The target is a bacterial response regulatory domain-containing protein.

Target sequence: MRILVVDDSEPVREMLRMVLRSLGHEVVAAAGTGEEALAAYAQAHPDLVTLDISLPDISGVEVLRRLRALDPKARVIVITGNNSAVLAEQVRSLGALHLIEKPCGPAELMKALALVEGEPPA

Starting nanobody (VHH), numbered sequentially along the chain: QVQLVESGGGLVQAGGSLRLSCTASGYVFRIKLMAWYRQAPGKERELVAAISRLGTILYADSVKGRFTISRDNTKNTVSLQMDSLKPEDTAVYYCNARRLDRSTLIVFEFWGQGTQVTVSS

Folding the sequences together gives this model.
């Protein structure tokens, strides 16, 4: 898949790039802020977005809302360090395909991507 | 709602080979991920290999190059070909399957009963 990676941590973006490439995917863009993510989505036309909730400018929840408004077929996996039932329901209601917890390594990413492969957007 | 049955375990000499098989039955339509885990006595269960419905594969570093996972989506069967076996590969091997409920984001996970693999020197 062609993937947009969104995380405010440059080491995390690089780790995600390396792992996703090892799983046979292509990272077509990486963004460190919500505004960068929205711009990169419009230009790169990714198959999937991995989206961190904690971003320096706007919440990843708001980024998800805007991505889904911009493209109703947007495919998004949310990655968070604070998974609560409230957050899980919120991102589900906005059309996220899946939610995973930080920290996440190759096994957790492979498992998450395997679960959403071939699934249509919500 | 999903039942997993493993087969193919047994006793083998170091350097030998075994092939494990696991067949899923019941509500198998949305099984997205199948995997093999193993647990040696006194150790934690660890991932050995995983394969997605579309063929994405992950191996543990300790088995990479020696083990091969494959999947038959028509038969809902996952297999693990284990070559160049070592005594440290001795463990109970468990089949695992996962599916996602898209409406709730709940992951359903299913385990087999396990099959013993013993590698003697």
């Amino acid at each position: 898949m062609r993937i947009l990676v969104v995380d405010d941590s440059e080491p995390v973006r690089e780790m995600l790039r390396m792992v996703l490439r090892s799983l046979g995917h292509e990272v077509v863009a990486a963004a460190g802020t919500g505004e960068e993510a929205l711009a990169a989505y419009a230009q790169a036309h990714p198959d999937l977005v991995t989206l961190d909730i904690s971003l320096p400018d706007i919440s990843g929840v708001e980024v998800l809302r805007r991505l889904r408004a911009l493209d109703p077929k947007a495919r998004v996996i949310v990655i968070t360090g604070n998974n609560s039932a409230v957050l899980a329901e919120q991102v589900r209601s906005l059309g996220a395909l899946h939610l995973i917890e930080k920290p996440c390594g190759p096994a957790e990413l492979m498992k998450a991507l395997a679960l959403v492969e071939g699934e249509p957007p919500a | 709602q999903v039942q997993l049955v493993e087969s193919g375990g047994g006793l083998v000499q170091a350097g030998g080979s075994l092939r494990l098989s696991c067949t899923a039955s019941g509500y198998v339509f949305r099984i997205k991920l199948m995997a093999w885990y193993r647990q040696a006595p006194g150790k934690e269960r660890e991932l050995v290999a995983a394969i997605s419905r579309l063929g994405t594969i992950l191996y543990a570093d300790s088995v990479k190059g020696r083990f091969t996972i494959s999947r038959d989506n028509t038969k809902n069967t996952v297999s693990l070909q284990m070559d160049s076996l070592k005594p440290e590969d001795t463990a109970v091997y468990y089949c695992n399957a996962r599916r996602l409920d898209r409406s709730t984001l709940i992951v359903f996970e299913f385990w087999g009963q396990g099959t013993q693999v013993t590698v003697s020197s």

All structures and outcomes described here are computed predictions, and none comes from an experiment.

The first mutation evaluated is L105F, in the binder's CDR3, and the result is predicted to bind more tightly than the starting design. Leucine only grazes the target's R92, A96 and L97. Phenylalanine rests against these residues and also reaches V91, H98 and L99, spanning a helix and the neighbouring strand. The broad ring probably fills a largely nonpolar patch that leucine leaves open. The mutation is carried forward.

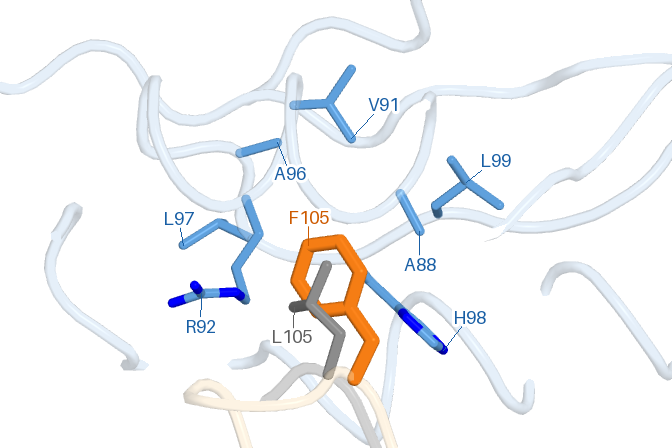
L105F among target residues V91, R92 and A96 to L99, with the old side chain in gray, the new one in orange and the target's residues in blue. The close-ups each come from a single predicted structure, whose polar contacts are dashed; the discussion ignores those that don't recur across predictions.

The L58Y variant, altered in CDR2, is predicted to bind more avidly than the best design so far. Leucine lies against A107 and M110 on a target helix, and tyrosine keeps both while extending to P106. Aromatic rings pack well against proline, which may explain the gain. It comes despite the loss of a salt bridge between binder R30 and target E119, and Y58 is kept.

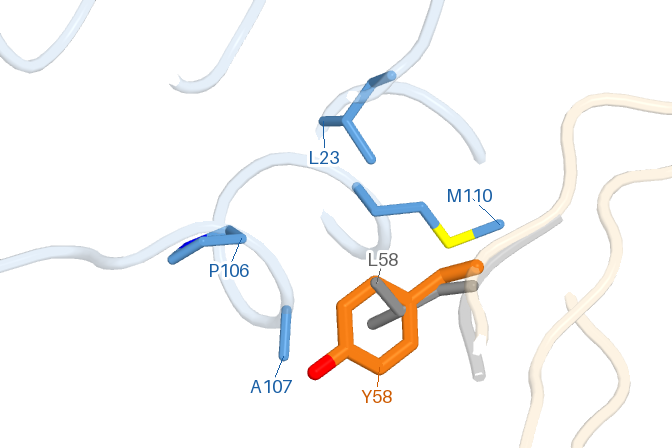
L58Y beside target residues P106, A107 and M110.

Carrying T56M in CDR2, the binder is improved in predicted binding over the best design so far. Threonine touches the target's M110 and forms a hydrogen bond with E117. Methionine gives up that bond, but its long, flexible side chain settles among L23, H25, M110, L113 and A114. Covering this mostly hydrophobic surface appears to be worth more than the polar contact, and M56 joins the design.

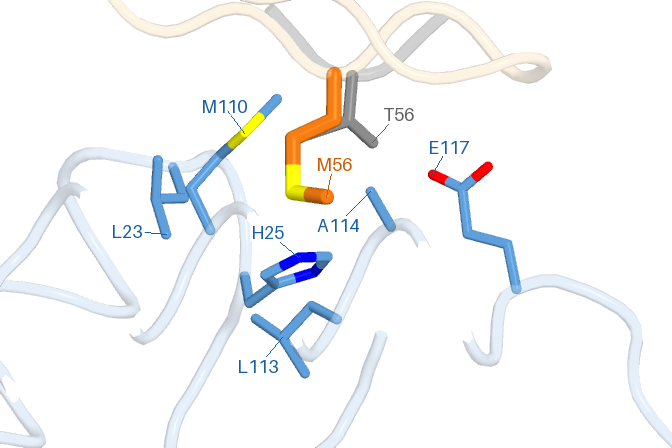
T56M with target residues L23, H25, M110, L113, A114 and E117.

Next comes L54H, also in CDR2, and the resulting binder is modelled to be about as tight as the best design so far. Either side chain leans on the target's E117, and either residue hydrogen-bonds to it through the binder's backbone. A main-chain bond needs no particular side chain, which fits the tolerance seen here. L54 stays.

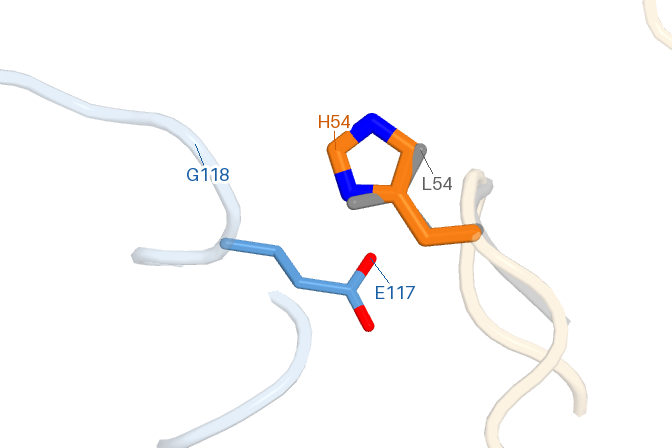
L54H next to target residues E117 and G118.

The V107H variant, in CDR3, is expected to bind far less avidly than the best design so far. Valine makes a nonpolar contact with the target's L115. Histidine retains it and adds packing and a hydrogen bond with target H98, while binder R98 loses its packing against target K111. These contacts do not readily explain so large a drop, although a bulkier, polar ring may be costly to bury beside L115. Valine is retained.

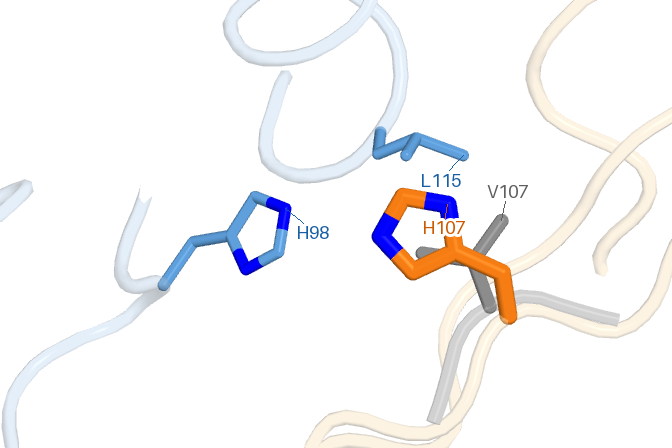
V107H with target residues H98 and L115.

With R98Q in CDR3, the binder gains in predicted affinity relative to the best design so far. Arginine lies against the target's K111, bringing positive charges close together. Neutral glutamine only skims K111 and L115. Since the variant improves with less contact at this position, relief of repulsion is the likely cause, perhaps helped by a new hydrogen bond from the backbone of binder R53 to target E117. Q98 is carried forward.

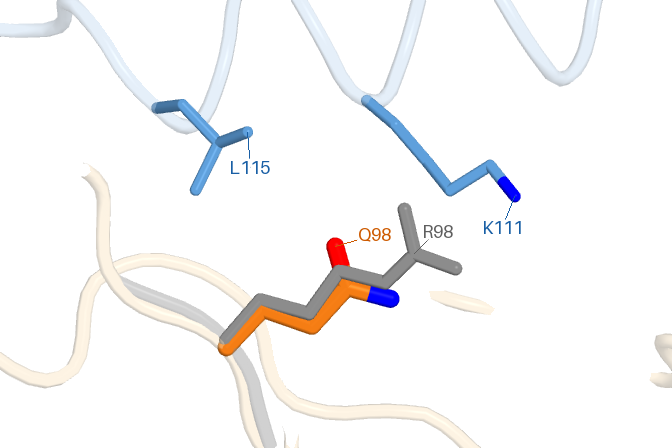
R98Q near target residues K111 and L115.

When L100Y is evaluated in CDR3, the computed binding is about as tight as that of the best design so far. Tyrosine preserves leucine's packing against the target's H98 and L115, and adds hydrogen bonds to H98 and the backbone of L97. Elsewhere, binder R53 loses its bond to target E117, and binder V107 parts from L115. Gains and losses may simply cancel, and L100 remains.

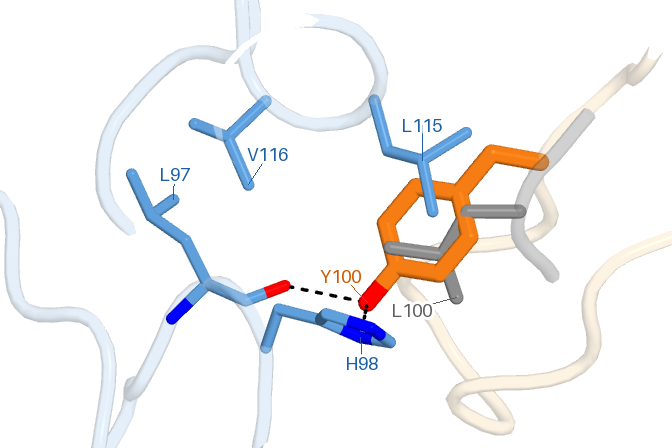
L100Y among target residues L97, H98, L115 and V116.

The S52G variant, in CDR2, is predicted to bind less avidly than the best design so far. Serine sits against the target's A114 and hydrogen-bonds to E117, whereas glycine hardly reaches either. Its neighbours are affected too: binder L33 and M56 both lose contact with A114, and M56 exchanges target H25 for E117. The small hydroxyl side chain seems to support the surrounding packing as well as its own bond, and serine is kept.

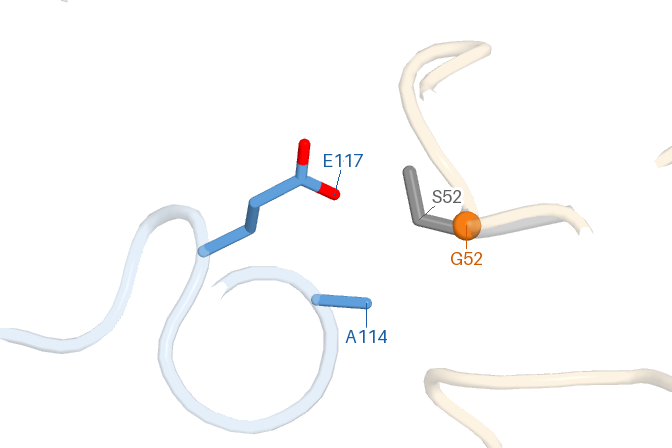
S52G facing target residues A114 and E117.

Carrying S103R in CDR3, the binder is essentially unchanged in predicted binding from the best design so far. Serine and arginine both hydrogen-bond to the target's R92 through their backbone, and the long, charged side chain finds no partner of its own. The mutation is not adopted.

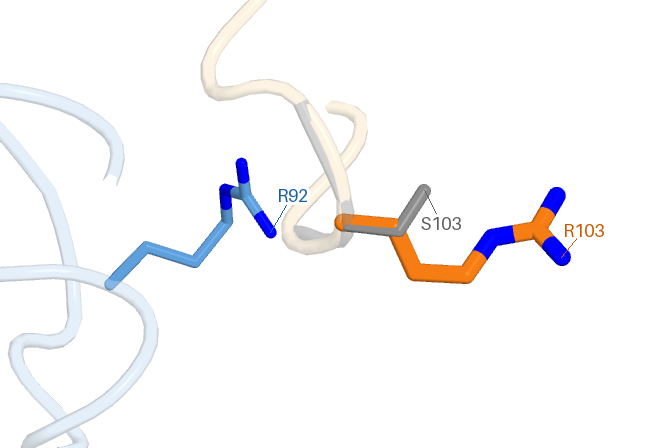
S103R beside target residue R92.

The next mutation is R102H, in CDR3, and it yields a binder predicted to be about as tight as the best design so far. Arginine forms a salt bridge with the target's E119 and a hydrogen bond to the backbone of P120. Histidine instead rests on E119 and hydrogen-bonds to it and to the backbone of L97. One set of polar contacts apparently substitutes for the other, and R102 stays.

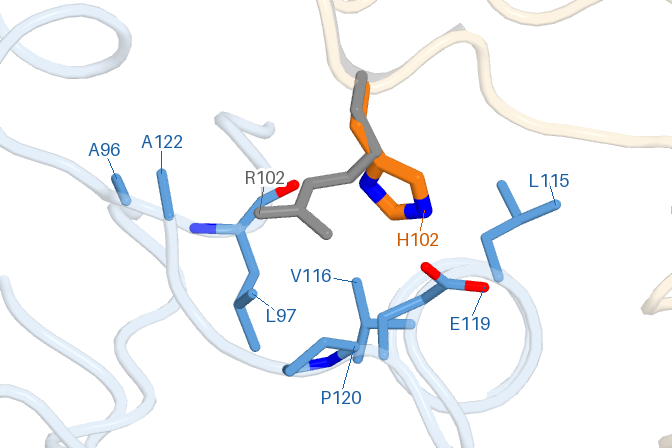
R102H with target residues including L97, E119 and P120.

The S52R variant is expected to bind far less avidly than the best design so far. Serine's fit against target A114 and E117 gives way to an arrangement that cannot be modelled reliably, so no contacts can be assigned to the arginine. Although it could in principle pair with E117, it is plausibly too large for this spot in CDR2. The variant is set aside.

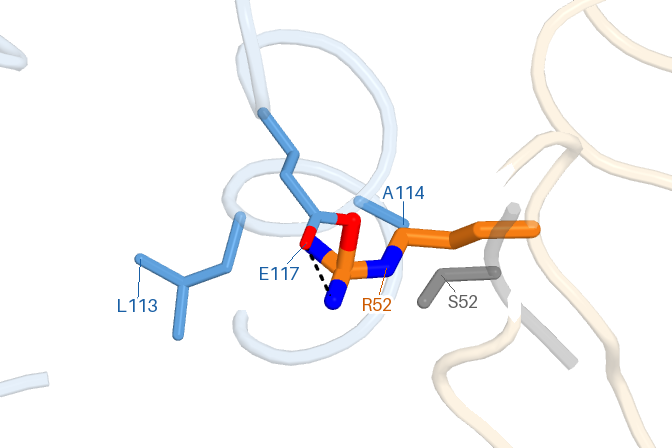
S52R in the vicinity of target residues L113, A114 and E117.

With L33I in CDR1, the binder is about level with the best design so far in computed affinity. Leucine contacts the target's M110, K111 and A114, while isoleucine contacts K111, A114 and L115. Moving the branch point shifts the footprint along the helix, trading one hydrophobic partner for another at no apparent cost. L33 is retained.

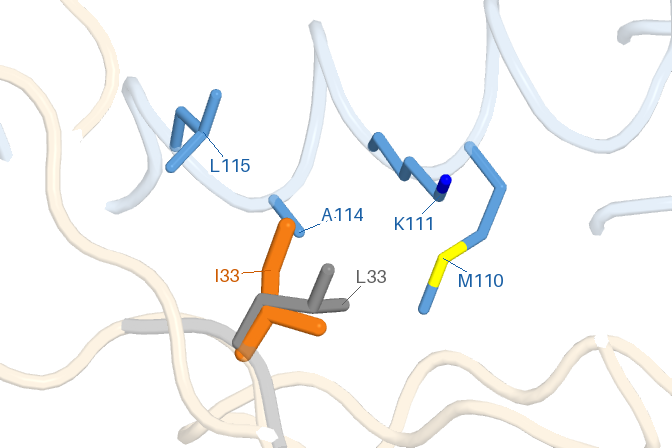
L33I against target residues M110, K111, A114 and L115.

Evaluating S103A gives a binder modelled to hold the target about as tightly as the best design so far. Removing the hydroxyl leaves the backbone hydrogen bond to target R92 intact. Together with the arginine variant, this suggests that the main chain does the work at this CDR3 position. Serine remains in place.

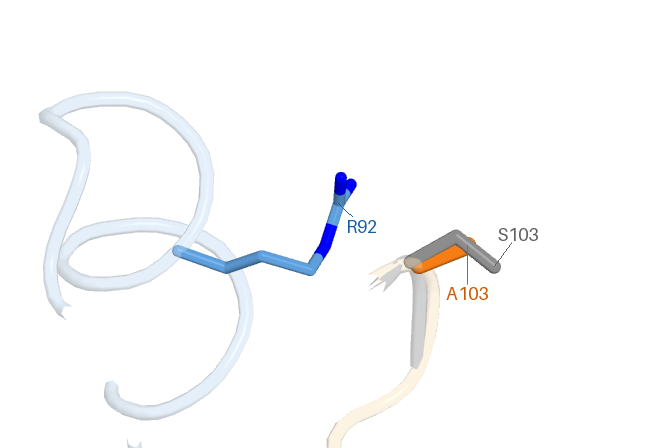
S103A next to target residue R92.

The S52V variant is predicted to bind much less avidly than the best design so far. Valine touches the target's A114 and E117 but cannot supply serine's hydrogen bond. Binder R53 also loses its backbone bond to E117, and binder L33 comes away from M110 and A114. Glycine lacks the hydroxyl as well yet costs less, so valine's branched bulk probably adds crowding to the missing bond. S52 is again kept.

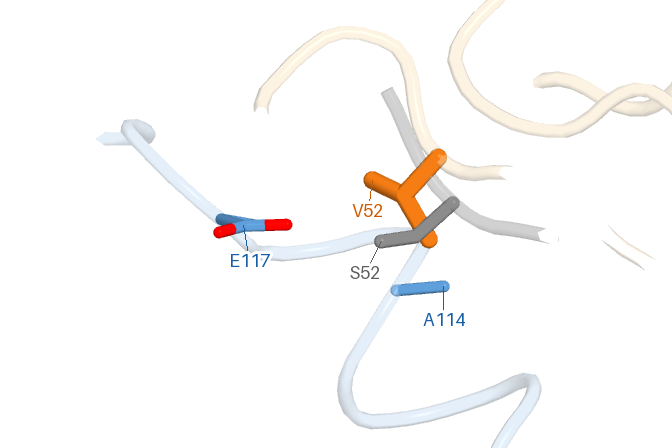
S52V with target residues A114 and E117.

Carrying Y58D in CDR2, the binder is impaired in predicted binding relative to the best design so far. Tyrosine covers the target's P106, A107 and M110, but aspartate reaches only M110. A short, charged side chain is presumably a poor match for this nonpolar stretch of helix, in keeping with the earlier gain from leucine to tyrosine. Y58 stays.

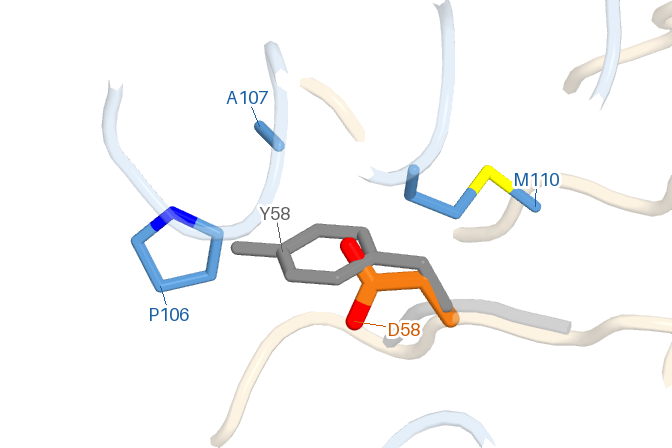
Y58D alongside target residues P106, A107 and M110.

The mutation F105I, in CDR3, produces a binder predicted to be looser than the best design so far. Isoleucine keeps contact with the target's R92 but gives up V91 and A96 through L99, and new packing between binder R102 and target P120 does not make up the difference. Since leucine and isoleucine both fall short of phenylalanine, the ring's reach and shape seem to matter beyond hydrophobicity alone. F105 is retained.

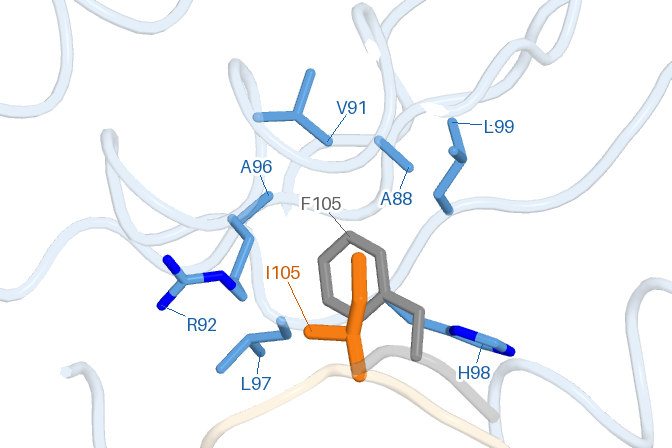
F105I among target residues V91, R92 and A96 to L99.

The best design overall is T56M/L58Y/R98Q/L105F. It is predicted to bind far better than the starting nanobody, and its interface is modelled with confidence.

Final sequence: QVQLVESGGGLVQAGGSLRLSCTASGYVFRIKLMAWYRQAPGKERELVAAISRLGMIYYADSVKGRFTISRDNTKNTVSLQMDSLKPEDTAVYYCNAQRLDRSTFIVFEFWGQGTQVTVSS

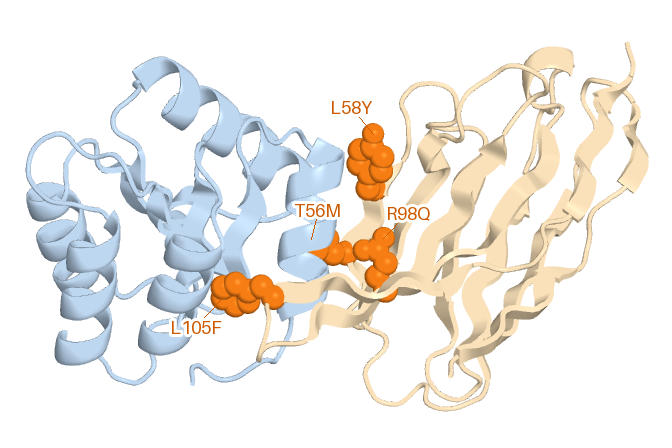
The whole final complex, with the target in pale blue, the binder in pale orange and the side chains of T56M/L58Y/R98Q/L105F as orange spheres.

Against this target, the predictions favor large side chains that cover its nonpolar patches: an aromatic ring at binder position 105 for the surface from V91 to L99, another at 58 for P106, A107 and M110, and a long, flexible hydrophobic residue at 56 to reach L23 and L113. At binder position 52 they favor serine, which is small and can hydrogen-bond to target E117, and at 98 a neutral residue beside target K111.

Binder L33, L100 and V107 add nonpolar packing along the target helix bearing A114 and L115, while binder K32 and R102 pair with target E119. Binder positions 33, 54, 100, 102 and 103 tolerate the replacements tried without benefiting from them. The predictions argue against removing the hydroxyl or adding bulk at 52, aliphatic residues in place of the ring at 105, a short acid at 58, a positive charge at 98 and histidine at 107. Throughout, added hydrogen bonds are a less dependable guide to predicted affinity than fuller nonpolar packing and the removal of like-charge repulsion.